# Designing an antibody against a Saprospira DUF6406 domain

The target is the DUF6406 domain-containing protein from Saprospira.

Target sequence: MTKEYIIEQGVPAPLGSATVSAATVNAEMAVLLYFQEEQEFELEVGDEFEIQGKKYQLKSLHPDGKSRKFPYLVLIEVGQE

Starting antibody, heavy and light variable domains: VH: QVQLTESGPGLVAPSQSLSITCTVSGFSLTSASVHWVRQPPGKGLEWLVVIRTKGSTTYNSALKSRLSISKDNSKSQVFLKMNSLQTDDTAMYYCARLGVKNYWGQGTTLTVSS VL: DIELTQSPATLSVTPGDSVSLSCRASQSIYNALHWYQQKSHESPRLLIKYSSELASGIPSRFSGSGSGTDFTLSINSVETEDFGMYFCQQTQSARYTFGGGTKLEIK

Predicted complex (target, then binder):
């Protein structure tokens, strides 16, 4: 089972011991901020990236927020084999 | 250090086509998107287009029919092309990174005149 | 496309005054609003990112606030080097847009 992480735009959230936030979420891409290293990731759906030795993938973009107050993105952790 | 440098023809006649090159250094085109922004003399900034790390693009809706963007990652170059130039395309043209890491070239002037 | 309306068009002040510049979006852009300064014959310079975050190297007399559709750039105690053009810009849409600008000039 793959754990999903919901990261809302403008809301800092934990990702393991890292603190991240979705700086922008739109229909085509997102920008994820990694605060501890002042690093940004420009991501399209399916893109993979690594933080603190763990690999993640952008699963989906939700620029309209659905039932939430803010736009959000969904990450999954990959590479657990 | 990060640098972006625009180069273009300077002066072009109406109805002709434009090609402007942005040469980047200090980062890879596979790690950041590059945008084009123009500014007519004495006027505001107009965003034109982005090319993203994997080559996807989004265009200014009013100019989409006349613009195209491409890049050569190995040469660290981004290319802007614009067809059917008119005098109101006269402007300073900038390439830039517009993320949290924000860098602008110094711009290149395009004058469209007979 | 998302329209950004800046006001006032021109703001005349004396060094030492404190001022506020307005940017209004035609629809909610949450906090995806950024402020730039542009001096004569120079490229734009990022001042504020994501409504309120000061960009690197920017003096603390600059600050930003707002969310949704109404945003404000504030300059406490304007210095002579602050005169020039100020633009807001949104990144909520995949198609970026800039406001029309506010000119900050000496009275």
């Amino acid at each position: 089972m793959t754990k999903e992480y919901i990261i809302e735009q403008g809301v800092p959230a934990p990702l393991g011991s890292a603190t991240v936030s979705a700086a922008t979420v739109n229909a085509e891409m997102a920008v994820l901020l990694y605060f501890q290293e002042e690093q940004e990731f420009e991501l399209e759906v399916g893109d993979e990236f690594e933080i603190q030795g763990k690999k993640y993938q952008l699963k989906s973009l939700h620029p309209d927020g659905k039932s939430r107050k803010f736009p959000y993105l969904v990450l999954i952790e990959v590479g657990q084999e | 250090q990060v640098q972006l440098t625009e180069s273009g023809p300077g002066l072009v006649a109406p109805s002709q086509s434009l090609s402007i090159t942005c040469t980047v250094s200090g980062f890879s085109l596979t790690s950041a998107s590059v945008h084009w922004v123009r500014q007519p003399p004495g006027k505001g900034l107009e965003w034109l287009v982005v090319i993203r790390t994997k080559g996807s693009t989004t265009y200014n809706s009013a100019l989409k029919s006349r613009l195209s963007i491409s890049k050569d990652n190995s040469k660290s170059q981004v290319f802007l092309k614009m067809n059917s130039l008119q005098t109101d395309d006269t402007a300073m043209y900038y390439c830039a990174r517009l993320g949290v890491k924000n860098y602008w070239g110094q711009g290149t002037t395009l004058t469209v005149s007979s | 496309d998302i329209e950004l309306t800046q006001s006032p068009a021109t703001l005349s002040v004396t060094p030492g005054d404190s001022v506020s510049l307005s940017c209004r979006a035609s629809q909610s852009i949450y906090n995806a609003l950024h402020w730039y300064q542009q001096k004569s014959h120079e490229s734009p310079r990022l001042l504020i990112k994501y409504s309120s975050e000061l960009a690197s190297g920017i003096p603390s007399r600059f600050s930003g606030s707002g969310s949704g559709t109404d945003f404000t750039l504030s300059i406490n105690s304007v210095e002579t080097e602050d005169f020039g053009m100020y633009f807001c810009q949104q990144t909520q849409s995949a198609r970026y847009t800039f406001g029309g600008g506010t000119k900050l000039e000496i009275k």

The structures and all the effects on binding described here were computed, by a structure prediction model scoring the interface, and none were measured. H: and L: mark the binder's heavy and light chains, each numbered sequentially from its first residue; residues without a prefix belong to the target.

## CDR-H1, CDR-H2 and the tip of CDR-L1

The first design paired H:S56D, in CDR-H2, with L:Y30N, in CDR-L1. Against the template, here the starting antibody, it was far inferior by the score. H:S56 had hydrogen-bonded to E44, and L:Y30 had rested against F70 and P71. The model placed neither replacement reliably, so the new contacts can't be read. A likely problem is charge: aspartate puts a negative group where the target already has one in E44. The template stayed as it was.

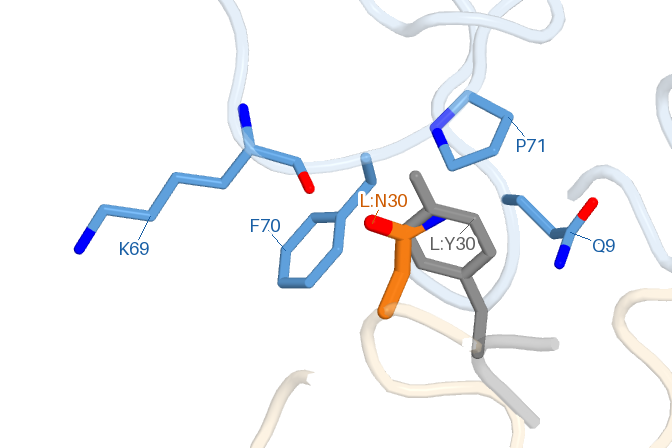
L:Y30N near Q9, K69, F70 and P71 of the target, with the old side chain in gray, the new one in orange and the target's residues in blue. Here and below, any dashes link polar atoms that lie close in one sampled model; the description keeps to bonds found in a majority of the models.

Next came H:G99V, in CDR-H3, with L:N31Y, in CDR-L1. Computed binding was about level with the template, which was kept. H:G99 had no steady contact with the target, and valine gained only a marginal touch on E40. L:N31 had brushed Q9 and A23, and tyrosine held nothing steadily. The neighboring L:Y50 also lost its hydrogen bond to T24. With so little gained or lost at the swapped positions themselves, a flat result seems reasonable.

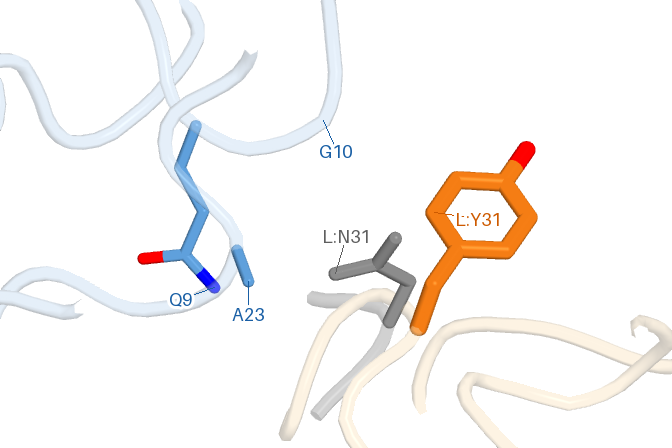
L:N31Y beside Q9, G10 and A23.

The following design carried H:S33K, in CDR-H1, and H:K54A, in CDR-H2. It was predicted to bind far more weakly, and the template was retained. H:S33 had hydrogen-bonded to E42 through both its backbone and its side chain, while H:K54 had formed a salt bridge with D47. Neither new residue had a dependable modelled position. Alanine has no charge to offer D47, which probably contributed, though the two swaps can't be separated.

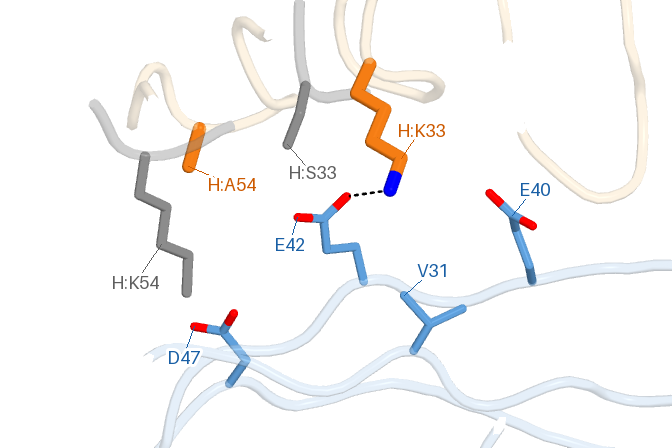
H:S33K and H:K54A, with V31, E40, E42 and D47 of the target.

## CDR-L2, CDR-L3 and the E28 loop

Three light-chain swaps were then made together: L:Y50N in CDR-L2, and L:S93R and L:A94T in CDR-L3. The trio was expected to reduce affinity, so the template carried on. L:Y50 had lain against A23 and hydrogen-bonded to T24; asparagine kept only a faint touch on A23. L:R93 found no steady partner, where serine had grazed N26. L:T94 did spread its contact from E28 to N26 and A27, and H:K101 gained contact with E40, but H:T58 lost its packing against E28. Asparagine's smaller side chain may simply cover less of the surface than tyrosine's ring.

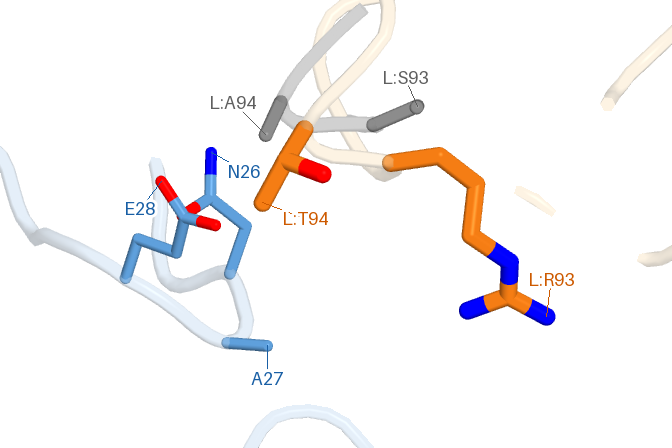
L:A94T and L:S93R facing N26, A27 and E28.

Attention returned to CDR-H2 with H:R52I and H:K54N. By the score this pair was inferior by a wide margin, and it was not carried forward. H:R52 had made a salt bridge with E28 and also lain against M29; H:K54 had paired with D47. The model settled on no trustworthy placement for either replacement. Both swaps remove a positive charge that had faced an acidic residue, a plausible reason for the drop.

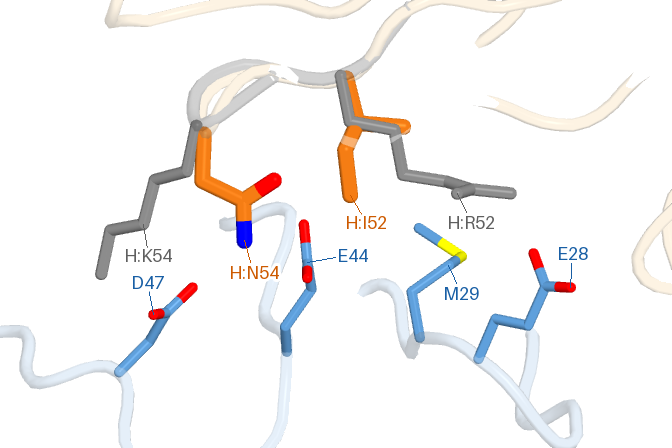
H:R52I and H:K54N, the variant laid onto the earlier design's pose, with E28, M29, E44 and D47.

H:T58A, in CDR-H2, was tested alongside H:V100Q, in CDR-H3. This design was superior by the score and became the new template, carrying H:A58 and H:Q100 forward. H:T58 had hydrogen-bonded to E28, whereas alanine only grazed it. H:V100 had touched E40 and bonded to it through its backbone; glutamine gave up that bond but lay against both L33 and E40. Glutamine's greater length may help it reach L33. Which swap mattered more is unknown.

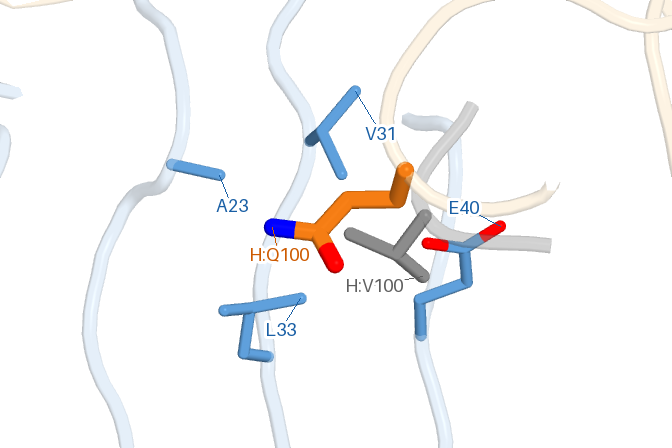
H:V100Q among A23, V31, L33 and E40.

## CDR-L1 beside F70, and the center of CDR-H3

The next design combined H:A32G in CDR-H1, H:A58W in CDR-H2 and L:Y30S in CDR-L1. Its computed binding went down sharply, and the template was unchanged. Glycine lost alanine's slight touch on E42. Tryptophan filled space against E28 and E44, but H:R52 lost its salt bridge with E28. L:S30 kept only a light contact with Q9, in place of tyrosine's contacts with F70 and P71. Serine is probably too small, and lacks the aromatic ring, to replace tyrosine there.

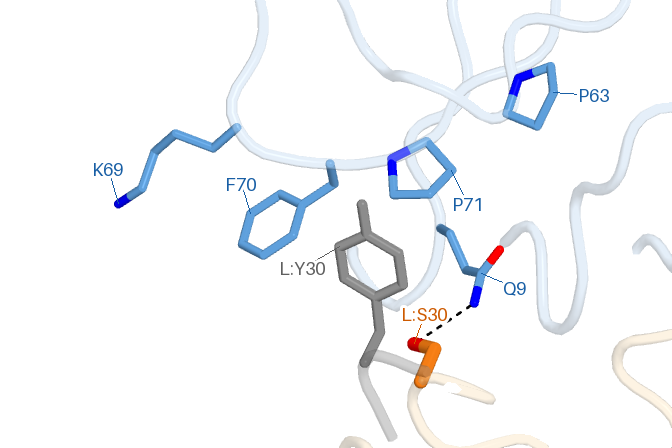
L:Y30S with Q9, P63, K69, F70 and P71.

L:N31K, in CDR-L1, and L:T91S, in CDR-L3, were tried together next. The score barely separated this design from the template, so neither swap was adopted. L:N31 had only brushed Q9 and A23, and lysine had no steady contact at all. L:S91 kept threonine's light touches on T24 and N26. Serine and threonine are chemically close, which fits the small effect.

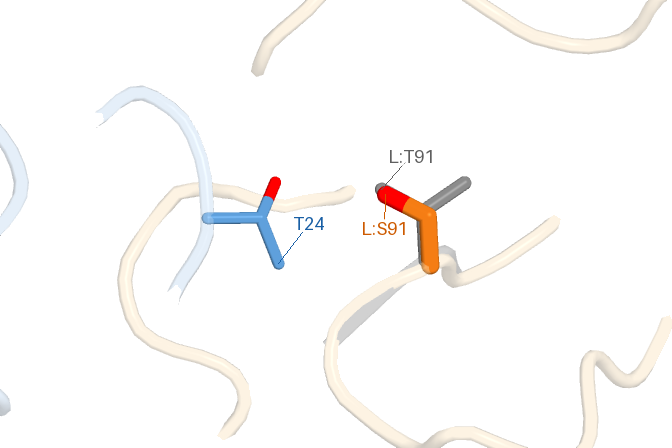
L:T91S next to T24.

Then H:G99R, in CDR-H3, was joined with L:Y50L, in CDR-L2. The pair was predicted to bind more tightly, and both H:R99 and L:L50 entered the template. Where glycine had reached nothing steadily, arginine formed a salt bridge with E42 and lay against M29. L:L50 kept tyrosine's contact with A23, and H:K101 gained a hydrogen bond to E40 through its backbone. Arginine's positive charge suits this acidic strand, a likely source of the gain, although the light-chain swap came with it.

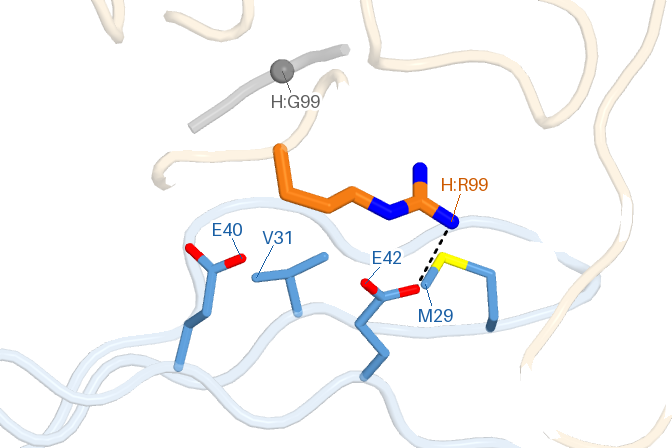
H:G99R among M29, V31, E40 and E42.

## CDR-L2 at A23, and the charged edge of CDR-H2

H:A58V, in CDR-H2, and L:L50F, in CDR-L2, formed the next design. It was expected to reduce affinity severely, and the template held. Valine lost alanine's slight touch on E28, while phenylalanine contacted G10 as well as A23. The binder also shifted on the target. H:R99 gained a salt bridge with E40 and contact with V31, but H:S33 lost its backbone hydrogen bond to E42, and H:R52 and H:K54 lost packing against E28 and D47. The bulkier ring at L:50 may have encouraged the shift, but the contacts don't prove it.

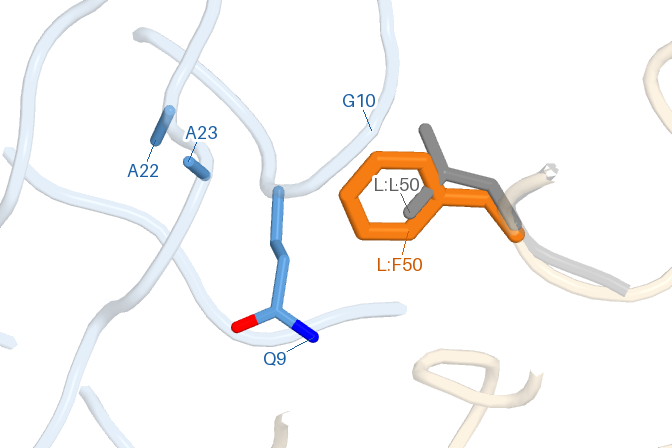
L:L50F near Q9, G10, A22 and A23, with the old binder laid onto the new pose.

H:R52H, in CDR-H2, was paired with L:L50Y, in CDR-L2. The result was inferior by the score, and the template remained in place. H:H52 lay against E42, giving up arginine's salt bridge with E28 and its contact with M29. L:Y50 hydrogen-bonded to the backbone of A23 and touched G10. The binder moved again: H:T30 and H:S31 gained hydrogen bonds to Q39, and H:S31 another to E40, while H:S33 lost both of its bonds to E42. Histidine is shorter than arginine and usually carries less charge, so it is probably a poorer partner for E28.

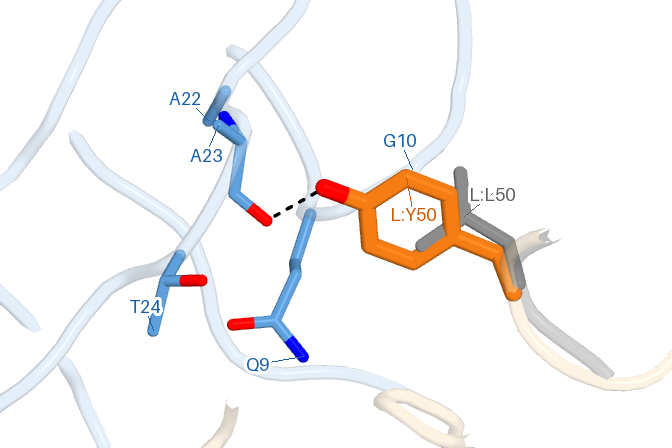
L:L50Y near Q9, G10, A22, A23 and T24, with the old binder laid onto the new pose.

Three heavy-chain swaps followed: H:K54R and H:S56T in CDR-H2, and H:K101E in CDR-H3. Together they were expected to enhance affinity, and all three joined the template. H:R54 preserved lysine's salt bridge with D47. H:T56 kept serine's hydrogen bond to E44 and added packing, plausibly through its extra methyl group. H:E101 lost most of lysine's contact with E40, and the contacts give no clear reason for an acid to help there. Elsewhere, H:R99 now bridged to E40 as well, and L:Y30 hydrogen-bonded to the backbone of D64, while L:Q92 lost its bonds to Q9 and V25. The gain belongs to the set, not to any one swap.

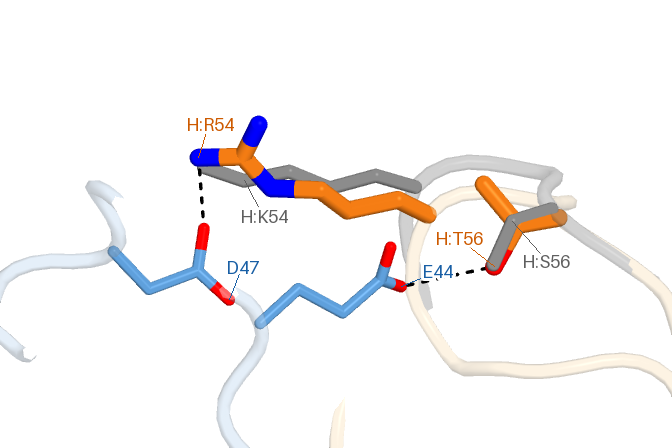
H:K54R and H:S56T facing E44 and D47.

## CDR-L1 at Q9, and the E40–E42 strand

L:N31K, in CDR-L1, was tested again on this newer template, now with L:A94S, in CDR-L3. The design was predicted to bind more weakly, and the template was not replaced. By this stage L:N31 was hydrogen-bonding to both the side chain and the backbone of Q9 and lying against F70; lysine lost all of that. L:S94 added a hydrogen bond to E28. The pose shifted, with L:Q92 gaining bonds to Q9, V25 and N26, but H:S33 lost its backbone bond to E42 and H:Q100 its contact with L33. Losing asparagine's polar contacts with Q9 is a likely part of the cost.

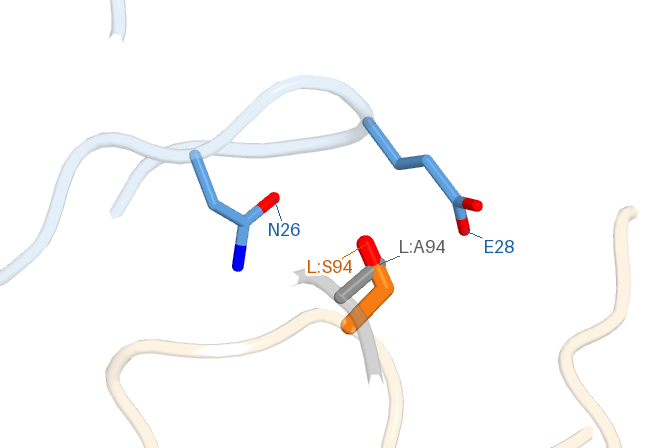
L:A94S beside N26 and E28.

The next combination was H:R54N in CDR-H2, L:Y30F in CDR-L1 and L:L50R in CDR-L2. Computed binding fell a long way, and none of the three was kept. In the template, H:R54 bridged to D47, L:Y30 contacted D64 and P71 and hydrogen-bonded to the backbone of D64, and L:L50 lay against Q9. No replacement had a reliable position. Phenylalanine keeps the ring but lacks the hydroxyl group, so it could not repeat tyrosine's hydrogen bond; how much that mattered is unclear.

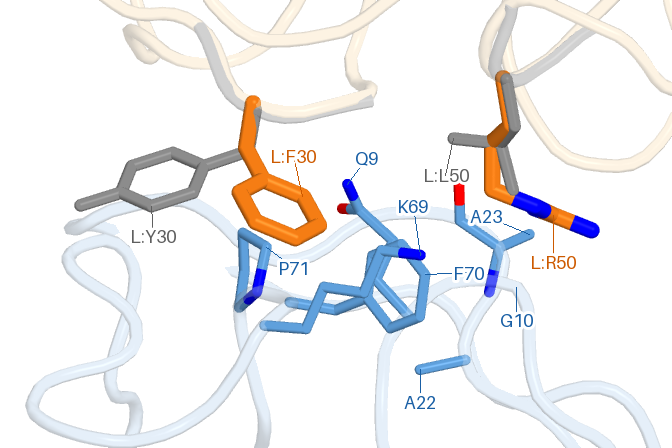
L:Y30F and L:L50R, the variant laid onto the earlier design's pose, with Q9, G10, A22, A23, K69, F70 and P71.

H:Q100L, in CDR-H3, came next, together with L:N31K once more. By the score the design was inferior, and the template stood. Leucine kept the contact with L33, added contact with E40 and regained a backbone hydrogen bond to it. Lysine again left Q9 and F70 without a steady partner at L:31. L:Y30 also lost its bond to D64, and L:L50 its contact with Q9, though L:Q92 gained a bond to Q9. Since leucine's own contacts look sound, the lost polar contacts at L:31 may explain more of the decline.

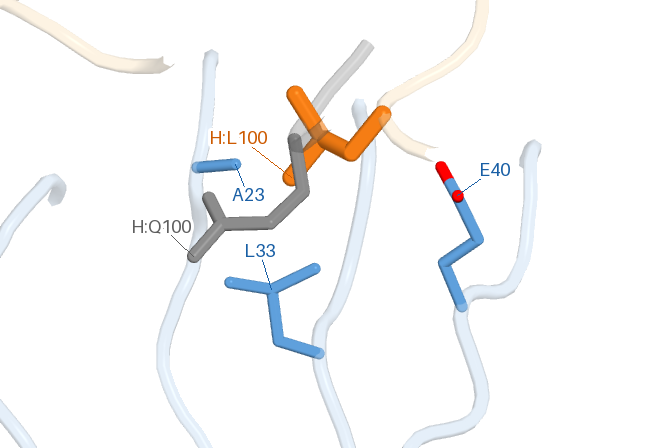
H:Q100L among A23, L33 and E40.

H:T56Y, in CDR-H2, was then combined with H:R99L, in CDR-H3. Predicted affinity dropped heavily, and the template was left alone. Tyrosine traded threonine's contacts with E44 for a hydrogen bond and packing at E28. Leucine only skimmed A23, V31 and E40, where arginine had bridged to both E40 and E42. H:R52 switched its salt bridge from E28 to E42, and H:R54 gained one with E44. Leucine cannot answer the charge of two glutamates, which probably weighed against the design.

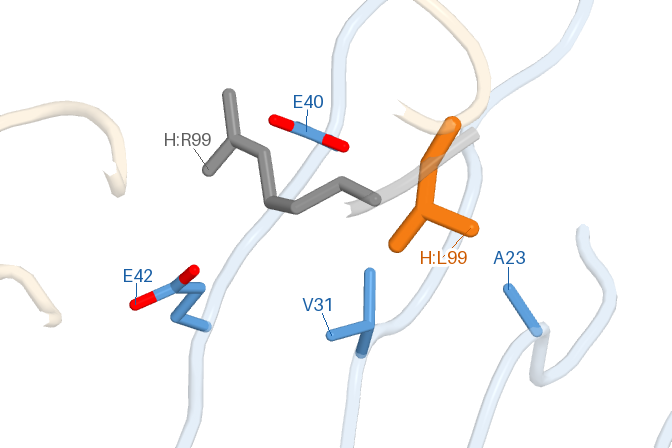
H:R99L with A23, V31, E40 and E42.

The design after that carried H:R54Y, in CDR-H2, and L:S93L, in CDR-L3. It was far inferior by the score and was set aside. H:R54 had bridged to D47, and L:S93 had only grazed N26. The model gave no dependable placement for either new side chain. Tyrosine is large and polar but normally uncharged, so it is unlikely to replace arginine's salt bridge.

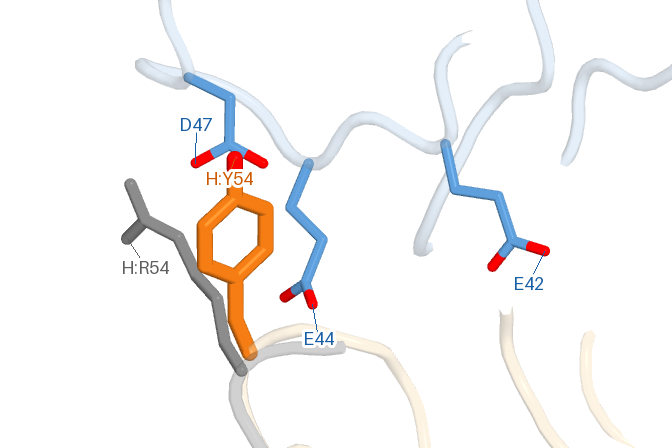
H:R54Y, the variant laid onto the earlier design's pose, with E42, E44 and D47.

H:R54N, in CDR-H2, and H:Q100W, in CDR-H3, made up another pair. This one was predicted to bind less tightly than the template, which kept its place. Tryptophan spread over L33, F35, E38, Q39 and E40, a much broader contact than glutamine's. Asparagine, however, had only a passing touch on E42 and no salt bridge with D47. The binder shifted, H:R52 lost its salt bridge with E28, and H:S33 lost its backbone bond to E42, while H:T30 and H:S31 gained bonds to Q39 and E40. The extra aromatic surface apparently did not make up for the lost charge pairing.

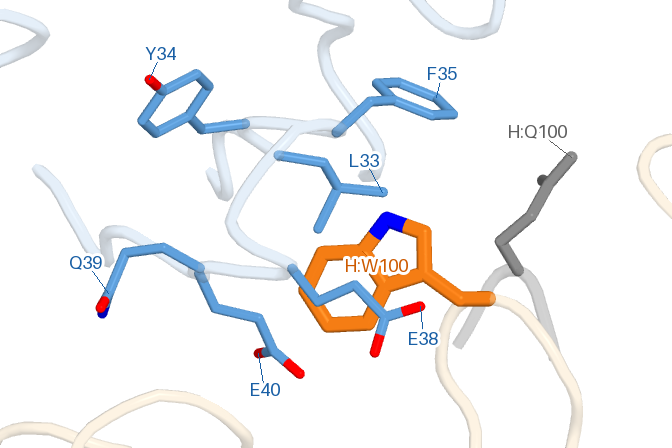
H:Q100W with L33, Y34, F35, E38, Q39 and E40, the old binder laid onto the new pose.

## The assembled interface

The best design overall was therefore the last template, with H:R54, H:T56, H:A58, H:R99, H:Q100, H:E101 and L:L50 in place of the starting residues. It was far superior to the starting antibody by the score, and the model was confident in its interface.

Best design, heavy and light variable domains: VH: QVQLTESGPGLVAPSQSLSITCTVSGFSLTSASVHWVRQPPGKGLEWLVVIRTRGTTAYNSALKSRLSISKDNSKSQVFLKMNSLQTDDTAMYYCARLRQENYWGQGTTLTVSS VL: DIELTQSPATLSVTPGDSVSLSCRASQSIYNALHWYQQKSHESPRLLIKLSSELASGIPSRFSGSGSGTDFTLSINSVETEDFGMYFCQQTQSARYTFGGGTKLEIK

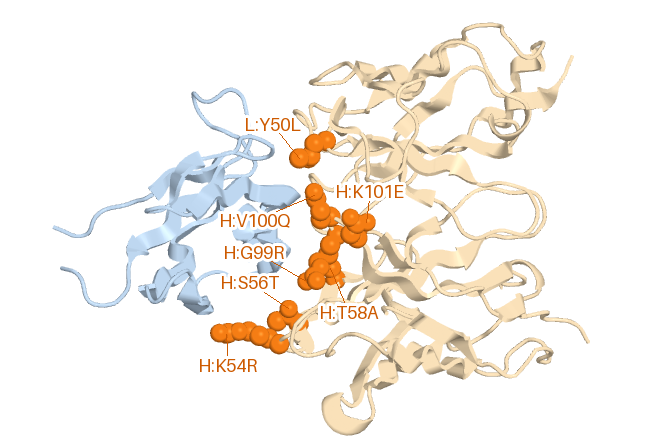
The whole complex, with the target in pale blue, the binder in pale orange and the side chains that differ from the start as orange spheres.

## What this target wants from a binder

The predictions favor positive charge set against the target's acidic residues. Arginine at H:52 faces E28, arginine or lysine at H:54 faces D47, and arginine at H:99 faces E40 and E42. Every design that removed the charge at H:52 or H:54 scored worse, as did the one that replaced H:R99, though always with another swap alongside.

Around these charges, small polar groups look useful. Serine at H:33 bonds to E42, and serine or threonine at H:56 bonds to E44; aspartate and tyrosine at H:56 both appeared in much weaker designs. A small residue at H:58 is the safer choice, since valine and tryptophan did poorly in combination. At H:100, glutamine is favored over leucine or tryptophan, but neither alternative was tested alone.

On the light chain, tyrosine at L:30 serves the F70, P71 and D64 region, and asparagine, serine and phenylalanine all came with large predicted losses. Asparagine at L:31 appears to matter once it engages Q9: lysine made little difference before that and accompanied weaker designs after it. Leucine suits L:50 in the final setting, and alanine at L:94 has yet to be bettered.

The main things to avoid are losing a positive charge that faces an acid, adding a negative one beside E44, and trading charge pairing for sheer bulk. H:E101 is a reminder of the limits here: it arrived in a successful set, yet its contacts do not show why, or whether, it helped.